Interviewer: The target is an EthD family reductase from a Planctomycetota bacterium: MFRLTAVYPAADGAKFDWDYYTTKHFDLVREACGPHGLVAAGAVQCVPGPDGSSPPYVAVANIDFESAEKFAAAFPVAAPILMGDIPNFTTIQPIITVGPVHS

The starting nanobody, numbered sequentially like the target: EVQLQASGGGLVQAGGSLRLSCAASGSGYNFNVMAWYRQSPGKERELVAKSVFGVTIYADSVKGRFTISNDAAKNTVDLQMNSLKPEDTAVYYCNAFAWTWRGTKFDDKDVWGQGTQVTVSS

Designer: The structures and every effect on binding come from prediction, so they are plausible guesses, not measurements.

Interviewer: What does I57->F + W99->E do to the nanobody?

Designer: Predicted affinity hardly moves, so the start remains the running best. In CDR2, F57 lies against the target's A68, E69 and A72, which isoleucine only grazed. In CDR3, E99 gives up tryptophan's contact with target F75. The gain and loss may cancel.

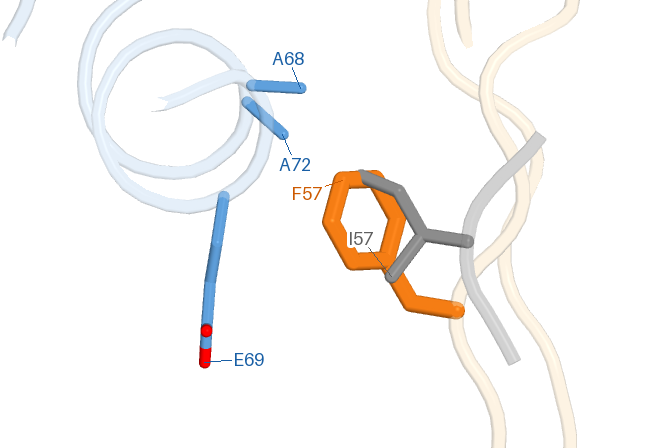
I57->F beside target A68, E69 and A72, with the old side chain gray, the new one orange and target residues blue. In every panel, a dashed line is a polar contact in that particular model; the description keeps to bonds found in a majority of the models.

Interviewer: And T100->G + F106->P, both in CDR3?

Designer: This mutant is expected to enhance affinity and becomes the running best. G100 brushes target M83, while P106 trades phenylalanine's contacts with target A79 and P80 for P87, keeping M83. The binder's W99 now also reaches target M83 and I96. Flexible glycine and rigid proline may reshape the loop favorably, though their contributions can't be separated.

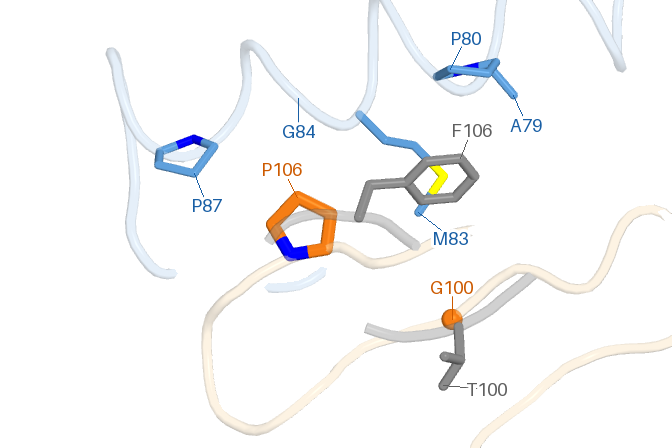
F106->P + T100->G with target A79, P80, M83 and P87.

Interviewer: What about G100->R + P106->V?

Designer: The predicted effect is negative. R100 finds no stable partner, and V106 keeps target M83 but misses P87. The binder's W99 also comes away from target F75 and I96, suggesting that the loop sits differently.

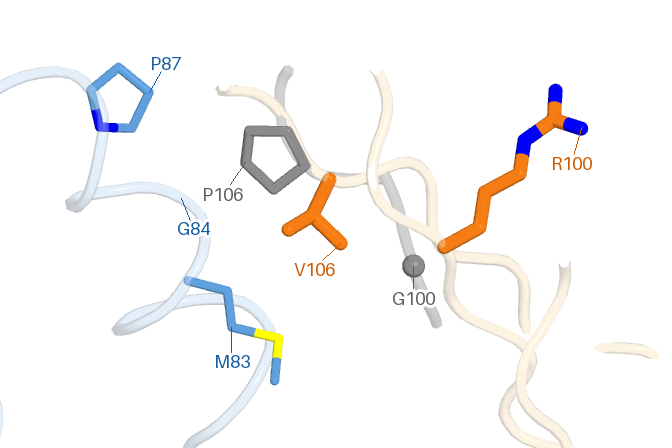
P106->V + G100->R near target M83, G84 and P87.

Interviewer: And G100->F alone?

Designer: That is expected to reduce affinity sharply. The light touch on target M83 disappears, and the ring makes no lasting contact. So small a contact change hardly explains the drop; perhaps the loop needs glycine's backbone freedom or lack of bulk.

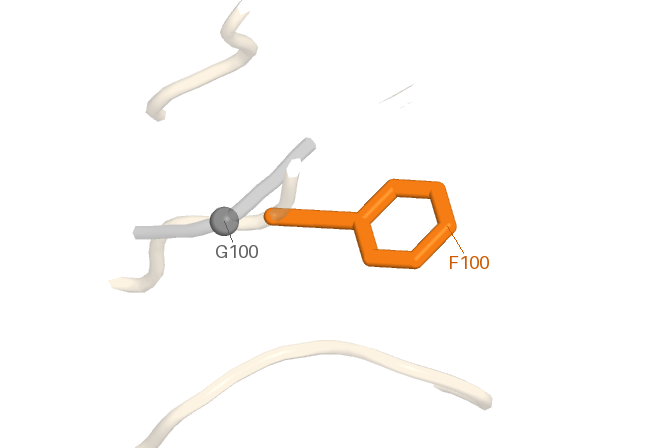
G100->F, with no target residue close enough to draw.

Interviewer: How does V55->F + G100->V + P106->F fare?

Designer: The predicted effect is strongly negative. F55 in CDR2 keeps the target's F2 and A68 but exchanges its A72 for its P100. Binder V100 holds nothing, and although F106 recovers its original contacts, W99 loses target M83 and I96. Removing the glycine could explain much of this.

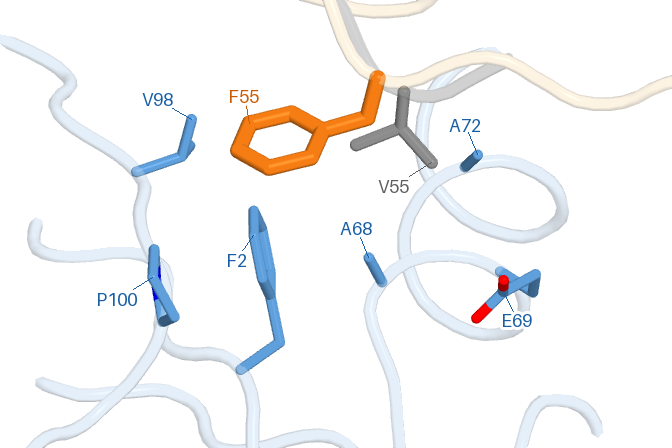
V55->F among target F2, A68, A72 and P100.

Interviewer: What happens with V52->M + W101->F + P106->A?

Designer: Affinity is expected to fall steeply. M52 in CDR2 leaves the target's F71 and F75, touching A72 and P76, and A106 loses target P87. F101 keeps tryptophan's partners in CDR3, yet the backbone hydrogen bond from binder G103 to target Q93 disappears. Any of the edits could be responsible.

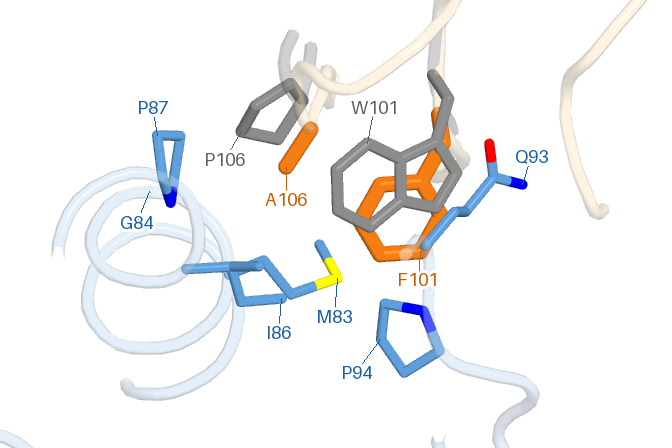
W101->F + P106->A with target M83, I86, P87, Q93 and P94.

Interviewer: What about W99->K?

Designer: A large reduction in affinity is expected. Lysine still reaches target F75 and M83 but not I96, and binder D108 loses target P80. A slim, charged chain probably covers this greasy patch poorly. Glutamate may have passed earlier because W99 then touched only F75, or because F57 compensated.

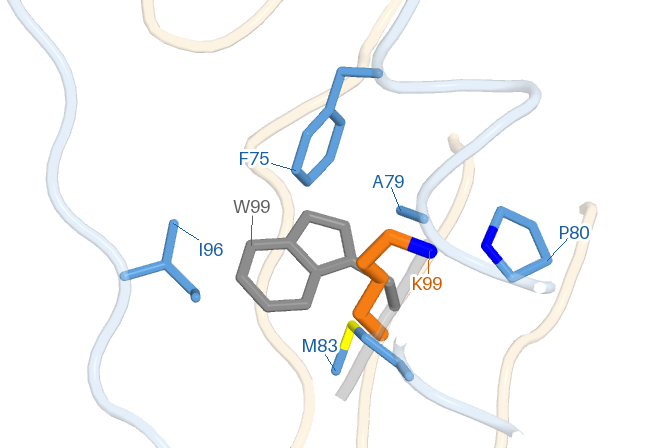
W99->K facing target F75, M83 and I96.

Interviewer: And G100->H + P106->D?

Designer: The effect on predicted affinity is heavily negative. H100 skims target M83 as glycine did, but D106 lets go of M83 and P87, nonpolar partners ill suited to a carboxylate. The binder also loses W99's contact with target I96, W101's with I86 and G103's hydrogen bond to Q93.

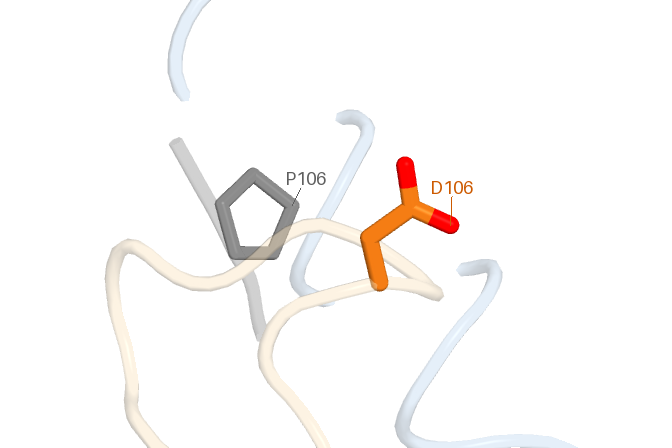
P106->D, with the old binder laid onto the new pose and no target residue close enough to draw.

Interviewer: What comes of F97->P + T104->D + P106->I?

Designer: These CDR3 edits are expected to reduce affinity greatly. P97 abandons target A79 and P80, D104 loses a faint contact with target Q93, and I106 merely grazes target G84. Binder G103's hydrogen bond goes too. Proline at 97 may distort the base of the loop, but it isn't tested alone.

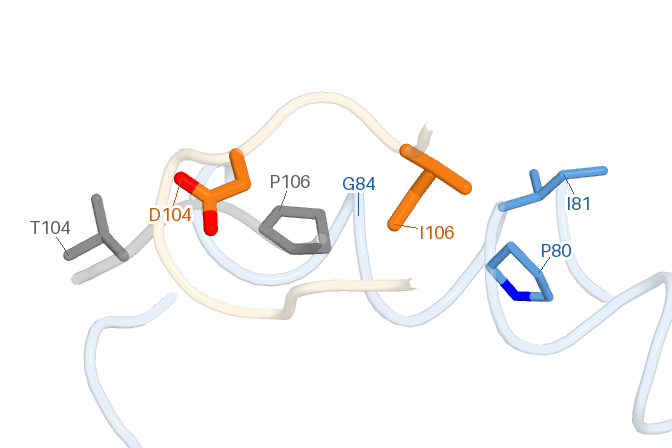
P106->I + T104->D near target P80, I81 and G84, with the old binder laid onto the new pose.

Interviewer: And F97->M by itself?

Designer: The predicted effect is positive, making this the running best. Phenylalanine met target A79 and P80; methionine meets F75, P76 and P80. Binder V33 also gains target P76, though W101 loses target M83. A flexible nonpolar chain seems to follow this helix better than a rigid ring.

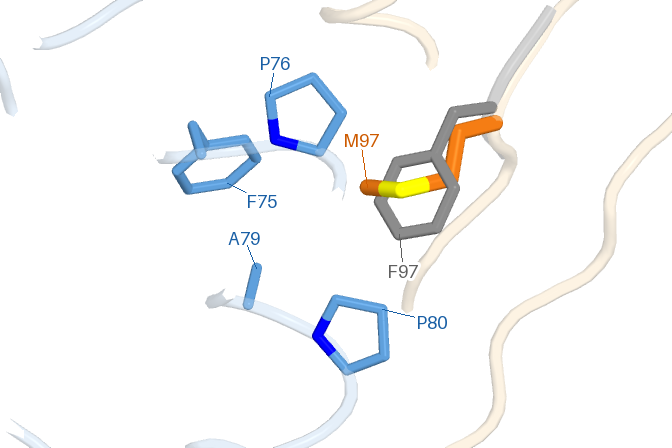
F97->M against target F75, P76, A79 and P80.

Interviewer: What does I57->K do?

Designer: Little change in affinity is expected, and the running best stays. Isoleucine rested against target A72, while lysine finds no consistent partner. That nonpolar contact appears dispensable.

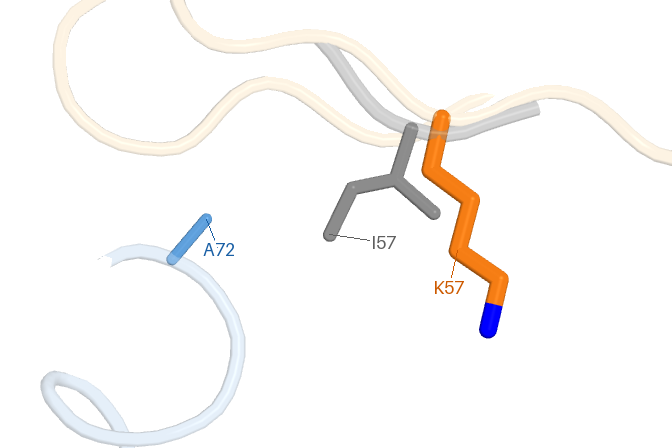
I57->K near target A72.

Interviewer: And V33->S + I57->K + D108->A?

Designer: Together they are expected to enhance affinity, and all are carried forward. K57 now forms a salt bridge with target E69, and binder K50 hydrogen-bonds to the backbone of target A72. S33 in CDR1 keeps target F75 but releases P76, while A108 in CDR3 retains target P80 without aspartate's charge. Since lysine alone was neutral, the smaller side chains may let CDR2 settle into these polar contacts.

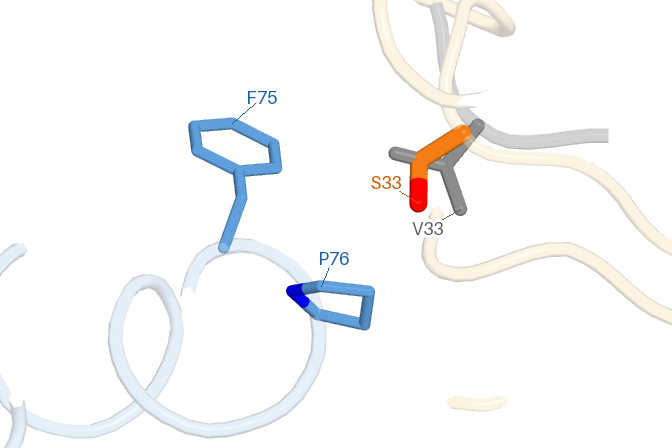
V33->S beside target F75 and P76.

Interviewer: How about K57->N + D107->G + A108->R?

Designer: The predicted effect is very negative. N57 turns the salt bridge with target E69 into a hydrogen bond, and binder K50 loses its bond to target A72. G107 still brushes target M83, and R108 still meets target P80. Weaker polar anchoring or arginine's bulk could be to blame.

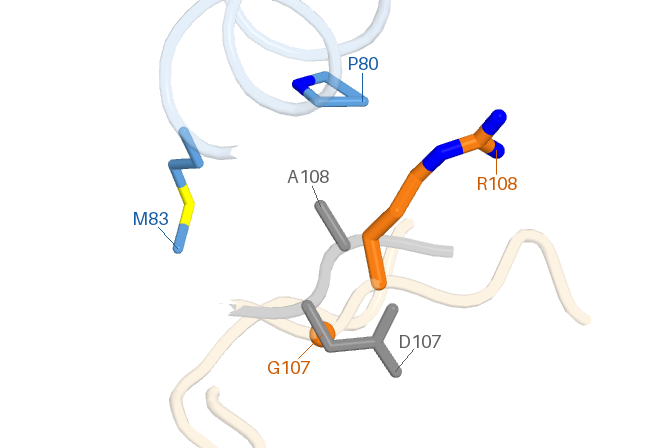
A108->R + D107->G near target P80 and M83.

Interviewer: And S33->M?

Designer: It is expected to reduce affinity. M33 adds target P76 to serine's contact with F75, but binder M97 loses both, and W99 loses F75. The longer chain apparently crowds out its neighbors.

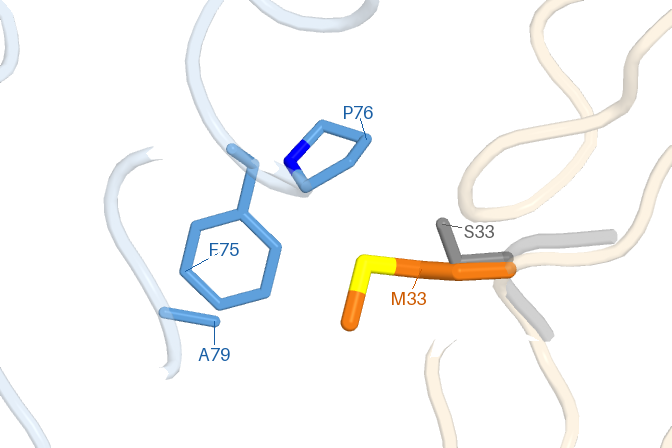
S33->M with target F75, P76 and A79.

Interviewer: What about F53->Y in CDR2?

Designer: The predicted effect is about neutral, so phenylalanine stays. Tyrosine keeps target F71, F75 and V98 but drops I96. The added hydroxyl seems tolerated without contributing anything.

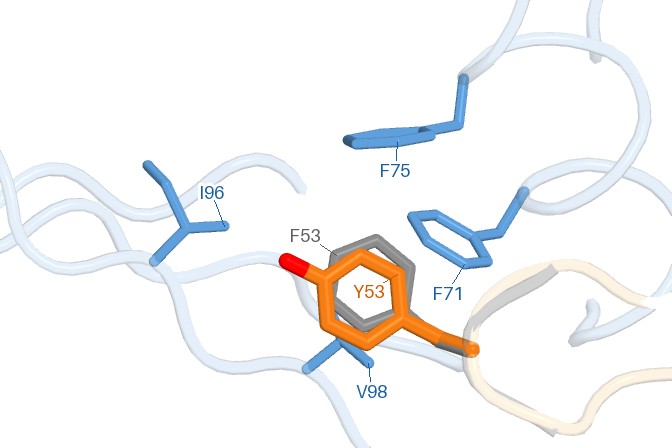
F53->Y among target F71, F75, I96 and V98.

Interviewer: How does S33->G + W101->M do?

Designer: Expected affinity drops markedly. G33 no longer reaches target F75, and M101 retains target Q93 but loses I86 and P94. The hydrogen bonds from binder K50 and G103 vanish as well. Tryptophan's broad ring may brace CDR3, though the glycine could share the blame.

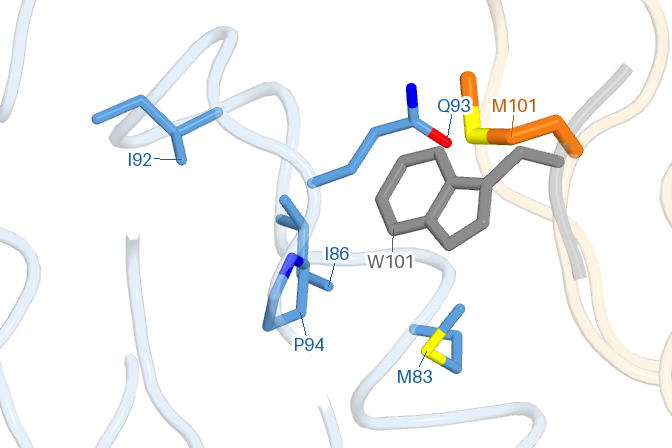
W101->M with target I86, Q93 and P94.

Interviewer: And D107->A?

Designer: Affinity is predicted to stay much the same, so the edit isn't kept. Both side chains only skim target M83, suggesting that this CDR3 charge matters little.

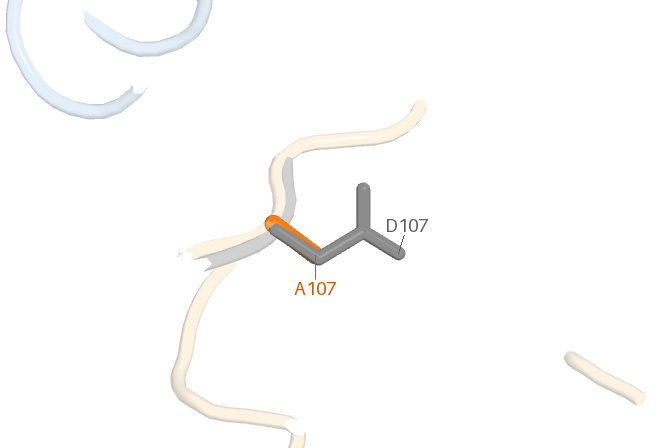
D107->A, with no target residue close enough to draw.

Interviewer: Which design is best overall?

Designer: The one carrying V33->S + I57->K + F97->M + T100->G + F106->P + D108->A. It is predicted to bind far better than the start, with a confidently modelled interface.

Its sequence is: EVQLQASGGGLVQAGGSLRLSCAASGSGYNFNSMAWYRQSPGKERELVAKSVFGVTKYADSVKGRFTISNDAAKNTVDLQMNSLKPEDTAVYYCNAMAWGWRGTKPDAKDVWGQGTQVTVSS

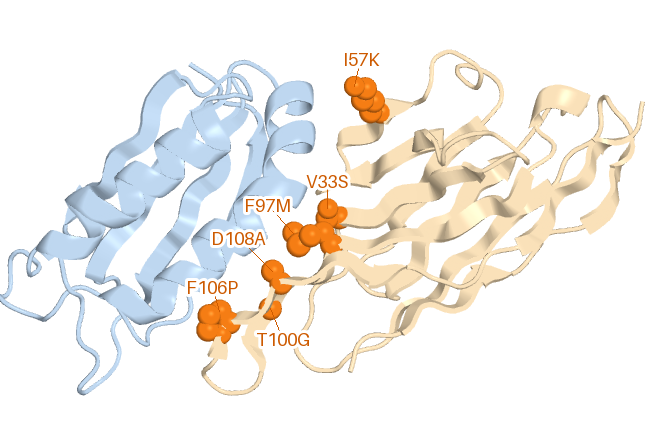
The whole final complex, with the target pale blue, the binder pale orange and the side chains that differ from the start as orange spheres.

Interviewer: What does this target want from a binder?

Designer: The predictions favor nonpolar coverage of its helical face and neighboring strands, centered on target F75. In CDR2, that means an aromatic ring at 53 against target F71, F75 and V98, flanked by compact valines at 52 and 55. In CDR3, it means flexible M97 over target F75, P76 and P80, W99 across target F75, M83 and I96, and W101 against target I86 and P94.

They also favor glycine at binder 100 and proline at 106, probably for loop shape, and small side chains at 33 and 108 together with K57. Polar anchors accompany that arrangement: binder K57 to target E69, K50 to the backbone of target A72, and G103's backbone to target Q93.

The predictions argue against bulk at binder 33 or 100 and lysine at 99. Less certainly, since those edits came in combinations, they discourage shrinking W101 or replacing P106. An added contact is worth little if it displaces the ones around it.